# An antibody against an acidic patch of CyaY

The surface this antibody covered on CyaY, an iron-sulfur cluster assembly protein from Cupriavidus necator, centred on the end of a helix and the loop that follows it. Aspartates and glutamates made the patch strongly acidic, while alanines there and near the protein's C-terminus offered some nonpolar surface. The structures and binding effects described here were all predicted by computation, not measured.

The CyaY sequence: MPPLSESEFLALATQELDRIEATVEAAADAADADIEISRTGNVMELEFENGTKIIINSQAPMQELWVAARAGGFHFRRDGERWIDTRNGGELYAALSGYVSEQAGAALTLG

The starting antibody variable domains: VH: QVQLQESGPGLVKPSQTLSLTCSFSGFLFDPSPKEFGWIRQPSGKGLEWLAYINKDGDTNYNPSLKSRLTISKDTSKNQVSLKITSVTAADTAVYFCARLRRGTIYYWGQGTLVTVSS VL: DIQMTQSTSSLSASVGDRVTITCRASQRINNELAWYQQKPGKAVKLLIYYANRLRSGVPSRFSGSGSGTDYTLTISSLQQEDFATYFCQQDYDDILTFGQGTKLEIK

Folding the sequences together gives this model.
Amino acid sequence: MPPLSESEFLALATQELDRIEATVEAAADAADADIEISRTGNVMELEFENGTKIIINSQAPMQELWVAARAGGFHFRRDGERWIDTRNGGELYAALSGYVSEQAGAALTLG
Amino acid sequence: QVQLQESGPGLVKPSQTLSLTCSFSGFLFDPSPKEFGWIRQPSGKGLEWLAYINKDGDTNYNPSLKSRLTISKDTSKNQVSLKITSVTAADTAVYFCARLRRGTIYYWGQGTLVTVSS
Amino acid sequence: DIQMTQSTSSLSASVGDRVTITCRASQRINNELAWYQQKPGKAVKLLIYYANRLRSGVPSRFSGSGSGTDYTLTISSLQQEDFATYFCQQDYDDILTFGQGTKLEIK
Repeated sequence: MPPLSESEFLALATQELDRIEATVEAAADAADADIEISRTGNVMELEFENGTKIIINSQAPMQELWVAARAGGFHFRRDGERWIDTRNGGELYAALSGYVSEQAGAALTLG
Repeated sequence: QVQLQESGPGLVKPSQTLSLTCSFSGFLFDPSPKEFGWIRQPSGKGLEWLAYINKDGDTNYNPSLKSRLTISKDTSKNQVSLKITSVTAADTAVYFCARLRRGTIYYWGQGTLVTVSS
Repeated sequence: DIQMTQSTSSLSASVGDRVTITCRASQRINNELAWYQQKPGKAVKLLIYYANRLRSGVPSRFSGSGSGTDYTLTISSLQQEDFATYFCQQDYDDILTFGQGTKLEIK
């Protein structure tokens, strides 16, 4: 697998953060779930009604997306057009669905 | 689908109390901790916020109207209500029920017209 | 109270035009601003919240921008269904206040 340049990685990571934001907003709107999304640079924060947060950020030196949730800290690497958990092989949106659903208090499907 | 439905008297005489009820349904989550409020729009004019109420019963009122307004929520009936005392012709408007999230209105009812006339 | 001013009460444009509607707050509001669309006979729709965040299901031709006291709603390529009145609303304090509205008429 050819390595990405830093600029190629940042472009793909930014694109993915944009997609995550749109997907979470759509799921929250459909369920009328109170999730606040904020972004500063390469860091996205989801804040839930119960006061807990999920932090999603890109890590250019590692070429990864990092997710800090109540369930733990998770790292995703690009594999083709998908992002895959570096430890368990799970796909990003399937994993986020689980993390977000736990902290929202109801089932939300992302992707 | 989330639905907000206003119910009101249609016609009210000056000096009387205007009472409005909004019934809400279609939520996947229990609506008891959700915020609801009321907005009005006189004919051909802009929107005016009246009040909102949160999950704990904490209320917030438009200061210019506060002395005449009472908002309440009946969680057992999935309703939010507004009373406006001592009405005048200036209170003639379309009244909207609103579902709020952090000060932004995500869902509006269709509105109900209330006319204040002798 | 924070006053919200939409200096243009009505605006005419053609399908395909880029349209800009402005809103000014009487004090800084830290991007706590929403945009709504109102059409006769239809429920009011939220378009934009927190100044620049697009509500889910709103077409991408809508965008919000601005900071401090000056905020803008932009429609990048006007469509026939965009004929409506547009309102801004602030929620920075415990008081919600609306602009007076801008009516968009399509030629």

Numbering runs sequentially along each chain, with no antibody scheme applied. Antibody residues are labelled heavy or light, and unlabelled residues belong to CyaY. Each mutant was made from, and compared with, the parent sequence, meaning the best design up to that point.

## The heavy chain along D29, D32 and D34

Heavy R99N/Y106A changed both ends of the CDR-H3 loop. Heavy R99 had formed salt bridges with D32 and D34, while heavy Y106 only grazed D29. The modelled interface deteriorated, and the mutant could not be placed reliably on CyaY. Removing a positive charge beside the aspartates was a plausible cause, though the edits were not tested separately.

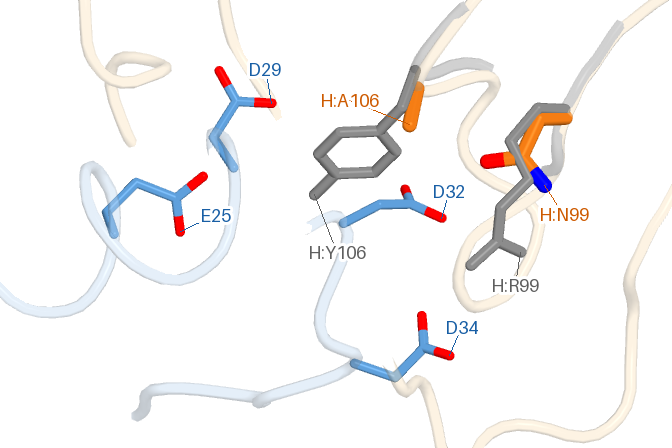
Heavy R99N/Y106A is overlaid on the parent pose, with old side chains in gray, new ones in orange and CyaY's E25, D29, D32 and D34 in blue. The close-ups each come from a single predicted structure, whose polar contacts are dashed; the text follows the consensus of the predictions, so the two can differ.

Heavy K34V/Y106A paired the same alanine with an edit in CDR-H1, where heavy K34 had made a salt bridge with D32 and hydrogen-bonded to its backbone. This combination was predicted to be deleterious. No dependable binding pose emerged. A valine side chain can supply neither interaction, but the alanine may have shared the blame.

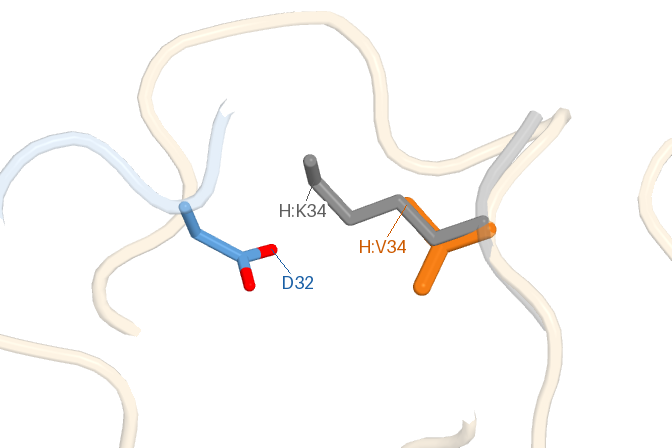
Heavy K34V is laid onto the parent pose beside CyaY's D32.

Heavy Y107R replaced a CDR-H3 tyrosine that hydrogen-bonded to the side chain and backbone of D29. The mutant was predicted to bind more weakly. Its placement was too uncertain to read contacts from, but the result suggested that positive charge could not stand in for the tyrosine's shape and hydrogen bonding, even on an acidic surface.

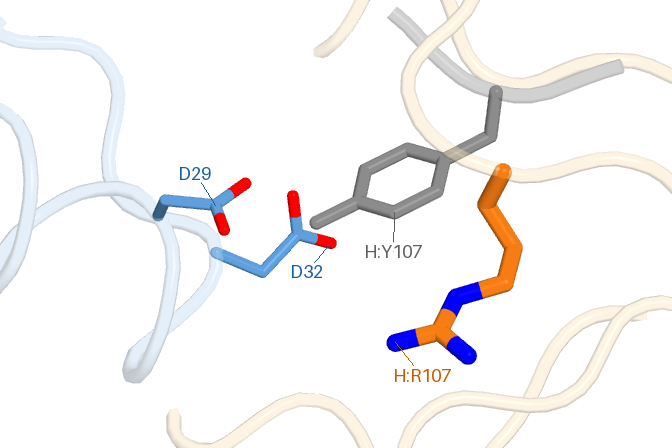
Heavy Y107R is shown with CyaY's D29 and D32.

Next door, heavy Y106H exchanged the tyrosine that skimmed D29 for a smaller ring. The modelled interface improved, and this mutant became the parent sequence. The histidine hydrogen-bonded to D29, probably because its ring nitrogen was better placed than the tyrosine's more distant hydroxyl. Elsewhere, light Y49 gained contact with D29, heavy L28 shifted from A31 to A106, and heavy F29 traded D32 for A104.

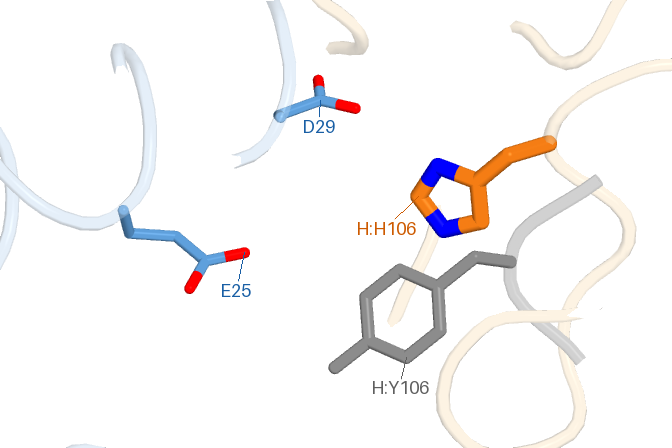
Heavy Y106H appears alongside CyaY's E25 and D29.

Heavy P33K/R102K put a lysine into each of CDR-H1 and CDR-H3. Heavy P33 had rested against E49, and heavy R102 had formed a salt bridge with E25 and a hydrogen bond to the I35 backbone. The pair was predicted to be beneficial, and both edits were carried forward. Heavy K33 only brushed E49, while heavy K102 paired with E36. Heavy F29 regained D32 as heavy K34 lost its salt bridge there. The added positive charge may have suited the acidic surroundings, but neither edit could be credited alone.

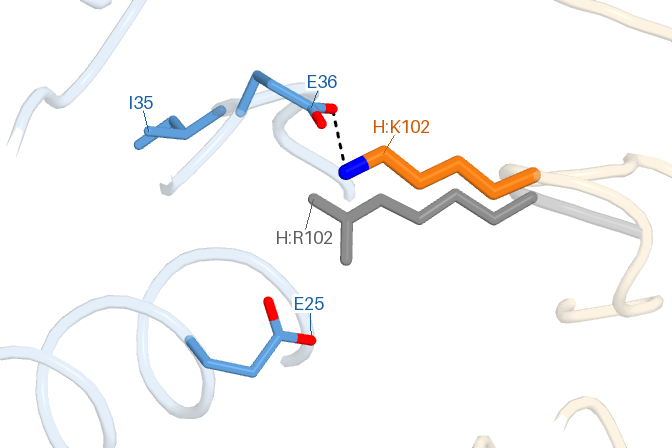
Heavy R102K is drawn with CyaY's E25, I35 and E36.

## Where both chains meet the helix

Heavy Y107K with light S56G altered both sides of the helix end. In the parent sequence, heavy Y107 now lay against D32, while light S56 in CDR-L2 made a backbone hydrogen bond to D29 and touched A30. Predicted binding weakened greatly, leaving no trustworthy pose. Losing an aromatic ring and loosening a loop with glycine could both have contributed.

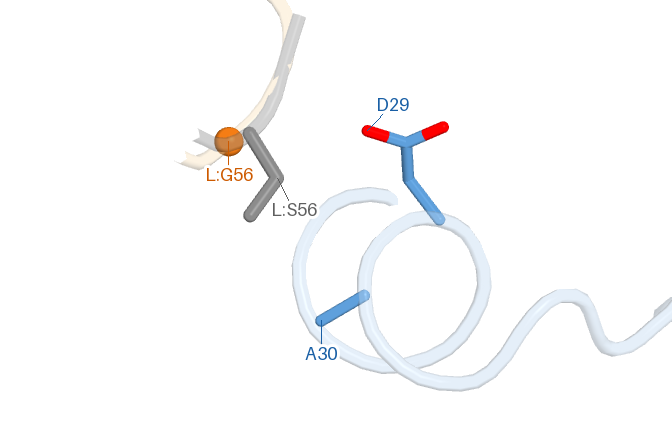
Light S56G is shown next to CyaY's D29 and A30.

Light Y49D changed a framework tyrosine that hydrogen-bonded to E25 and lay across E25 and D29. The edit was predicted to be deleterious. Although heavy K34 recovered its salt bridge with D32, the new aspartate sat close to D29, so a snug contact had probably given way to repulsion between negative charges.

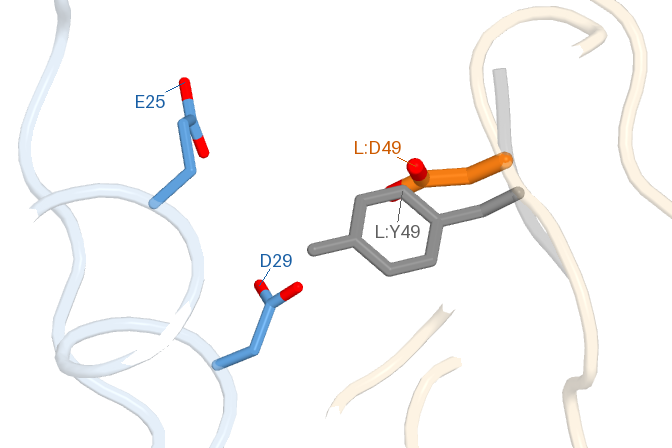
Light Y49D is pictured with CyaY's E25 and D29.

Heavy K102N with light S56Y replaced the lysine paired with E36 and the serine beside D29 and A30. The modelled interface deteriorated sharply, and the antibody found no convincing position. A bulky tyrosine may not have fitted where the light chain's backbone ran so close to the helix, although the asparagine's part remained unknown.

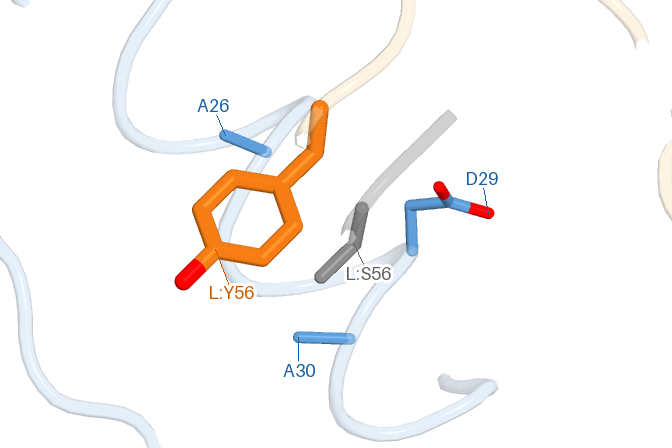
Light S56Y appears with CyaY's A26, D29 and A30.

Heavy F27K with light Y49H exchanged the CDR-H1 phenylalanine resting on D32 and the tyrosine spanning E25 and D29. This mutant was predicted to bind far more weakly. Its contacts could not be assigned with confidence. Disturbing aromatic packing in separate parts of the site may have cost more than an extra positive charge could repay.

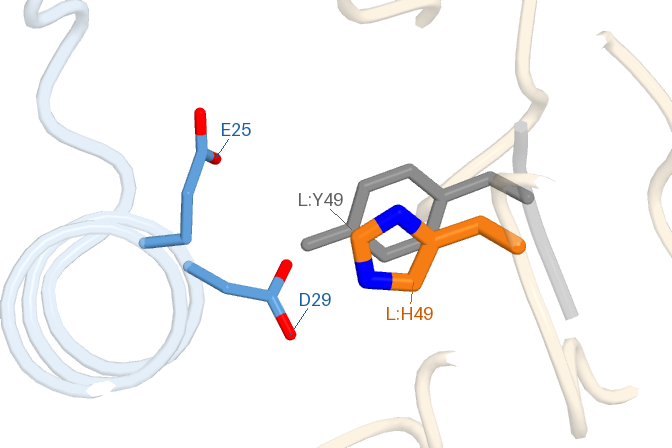
Light Y49H is drawn beside CyaY's E25 and D29.

## Around E25 and D34

Heavy R101K kept the charge of a CDR-H3 arginine that formed salt bridges with E25 and D34 and hydrogen-bonded to the A33 backbone. The modelled interface deteriorated. Lysine retained the backbone bond but lost the salt bridges, while light R53 picked up E25. Arginine's longer reach and broad guanidinium group were probably what allowed it to link the helix and loop.

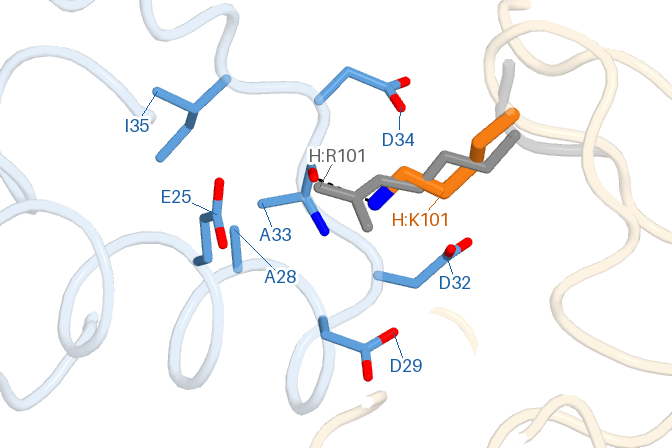
Heavy R101K is shown among CyaY residues including E25, A33 and D34.

Heavy K34N put a shorter, neutral side chain in place of the lysine that now paired with D34 and still bonded to the D32 backbone. The predicted effect was strongly deleterious, and no reliable pose remained. Because this edit stood alone, it tied the loss to heavy position 34. As the earlier valine had hinted, that site seemed to need length and positive charge.

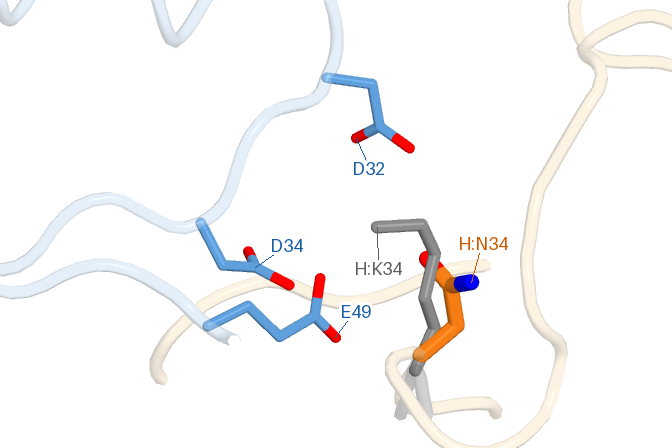
Heavy K34N is superimposed on the parent pose with CyaY's D32, D34 and E49.

Light Y49R placed a positive charge where the tyrosine covered E25 and D29. Weaker binding was predicted. The arginine lay against D29 and formed a salt bridge with it, and heavy K34 regained its bridge to D32. However, the tyrosine's hydrogen bond to E25 disappeared, as did heavy R101's salt bridge to that glutamate. The new charge pairs apparently did not make up for a looser hold on E25.

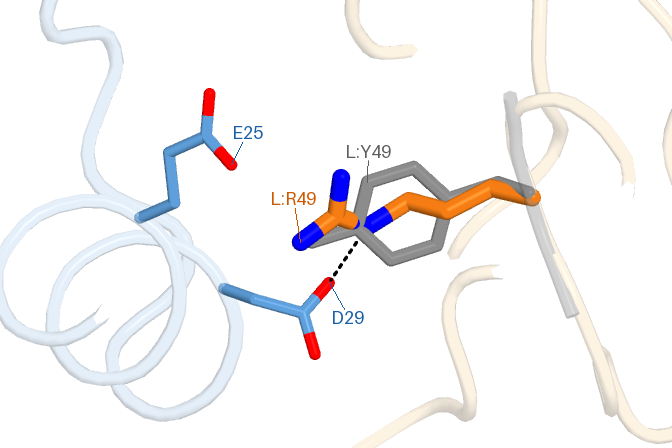
Light Y49R is displayed with CyaY's E25 and D29.

## The rim, from CDR-L2 to CDR-H1

Light N52S edited a CDR-L2 residue that had no persistent contact with CyaY. It was predicted to be neutral and was not kept. The serine also stayed clear of the target, which likely explained why exchanging one small polar residue for another mattered so little.

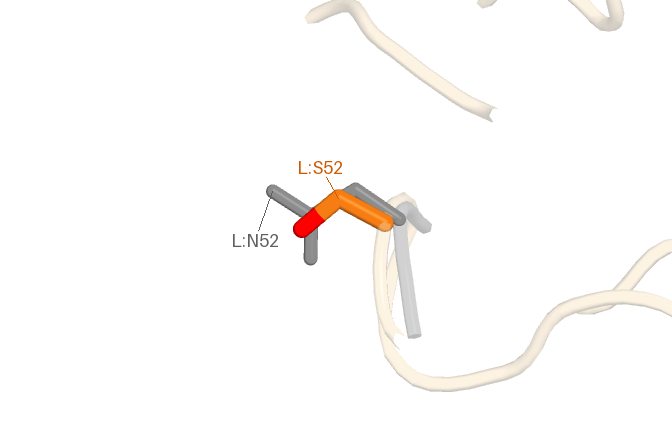
Light N52S is shown with no CyaY residue near enough to draw.

Heavy F27M/L28D replaced the phenylalanine against D32 and a leucine that only just reached A31. The modelled interface deteriorated. Neither new side chain kept a consistent contact, though neighbouring heavy F29 picked up E49. The missing ring, the negative charge added near an acidic surface, or both could have been responsible.

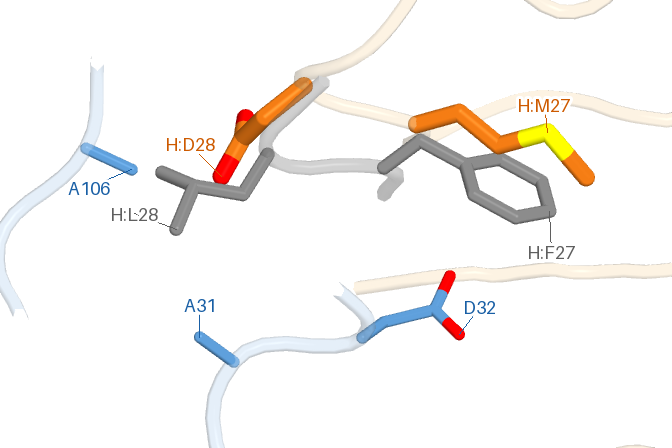
Heavy F27M/L28D appears with CyaY's A31, D32 and A106.

Heavy K102M swapped the lysine paired with E36 for an uncharged side chain of similar length. Predicted binding was essentially unchanged, so the parent sequence kept its lysine. Methionine made only glancing contact with E25, while heavy K34 recovered its salt bridge to D32. The E36 pairing therefore seemed either dispensable or offset by that gain, and lost charge alone was unlikely to explain the earlier mutant containing heavy K102N.

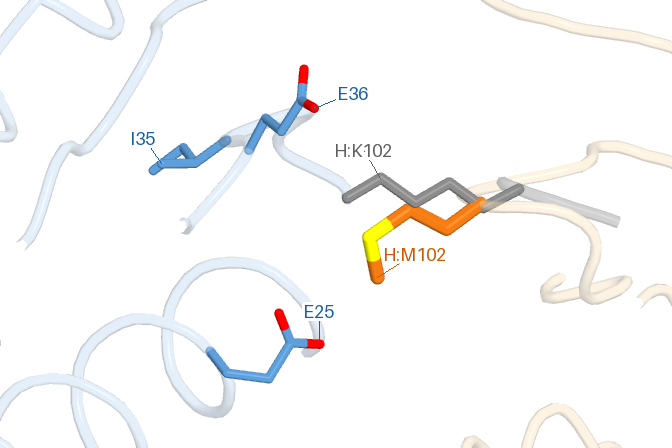
Heavy K102M is pictured with CyaY's E25, I35 and E36.

Heavy T104S with light R53Y changed a CDR-H3 threonine that made no lasting target contact and a CDR-L2 arginine that skirted E21 and E25. The mutant was predicted to bind more tightly and became the parent sequence. Light Y53 settled against E25, while heavy S104 remained out of contact. Heavy K102 also leaned on E25, light R55 pressed against D29, and heavy K34 bridged to D32 again. Closer packing along the helix was a likely reason, though an indirect effect of the serine on its loop could not be excluded.

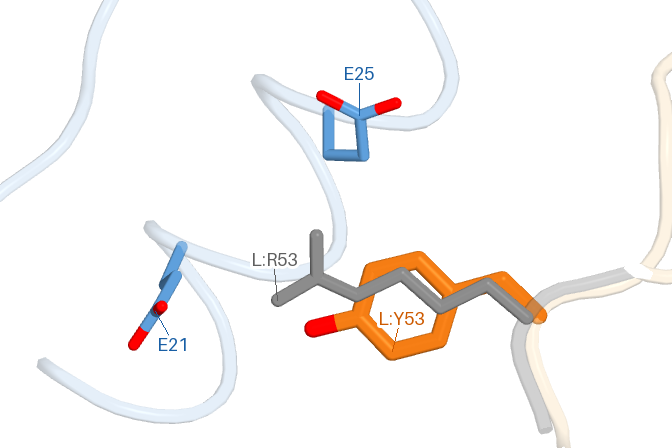
Light R53Y is drawn with CyaY's E21 and E25.

Heavy F27H/F29Y made both CDR-H1 phenylalanines more polar. Heavy F27 had covered D32, and heavy F29 had nestled among A31, D32, A33, A104 and A106. The pair was predicted to be deleterious. The histidine scarcely reached D32, and the tyrosine lost A31 and A104. Heavy V2 gained contact with D32, but heavy K34 lost its hydrogen bond and salt bridge there. Nonpolar rings probably fitted this alanine-rich corner better, though the individual effects were unresolved.

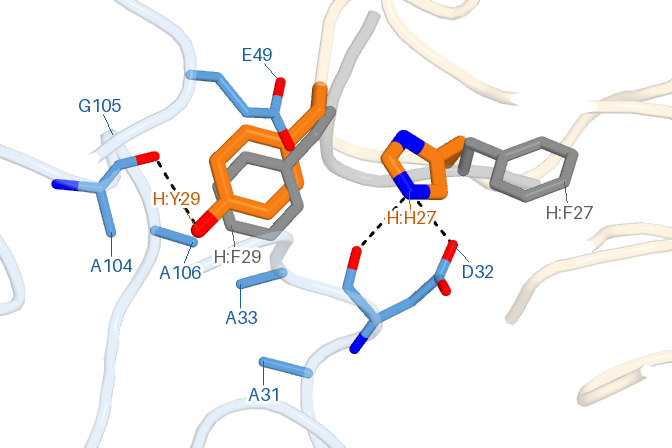
Heavy F27H/F29Y is shown with CyaY residues including A31, D32, A33, A104 and A106.

## The whole interface

The best design carried heavy P33K/R102K/T104S/Y106H and light R53Y. It was predicted to bind far more tightly than the starting antibody, with moderate confidence in the modelled interface.

Its sequence: VH: QVQLQESGPGLVKPSQTLSLTCSFSGFLFDPSKKEFGWIRQPSGKGLEWLAYINKDGDTNYNPSLKSRLTISKDTSKNQVSLKITSVTAADTAVYFCARLRKGSIHYWGQGTLVTVSS VL: DIQMTQSTSSLSASVGDRVTITCRASQRINNELAWYQQKPGKAVKLLIYYANYLRSGVPSRFSGSGSGTDYTLTISSLQQEDFATYFCQQDYDDILTFGQGTKLEIK

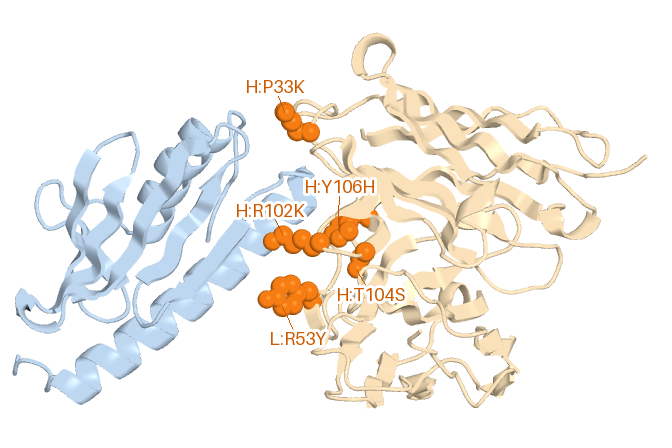
The final complex shows CyaY in pale blue and the antibody in pale orange, with side chains that differ from the start as orange spheres.

The predictions favored long, positive side chains at particular sites facing the acidic loop. Lysine at heavy 34 engaged D32 and D34, and arginine at heavy 101 linked E25 to D34 in a way that lysine did not. Arginine at heavy 99 also paired with the loop's aspartates, although it was never edited alone.

Around those charges, the predictions favored rings. Histidine at heavy 106 hydrogen-bonded to D29, tyrosine at light 49 held E25 and D29, and tyrosine at heavy 107 lay against D32. Evidence from paired edits also supported tyrosine at light 53 on E25, phenylalanines at heavy 27 and 29 over D32 and the alanines, and a small serine at light 56 close to the helix. There was more freedom at light 52, which accepted serine, and at heavy 102, which accepted methionine.

The changes to avoid, by these predictions, were placing negative charge beside the acidic patch, shortening the central basic side chains, and trading well-seated aromatic rings for extra positive charge. Acidic as it was, this surface favored a binder that combined precisely placed charges with close aromatic packing.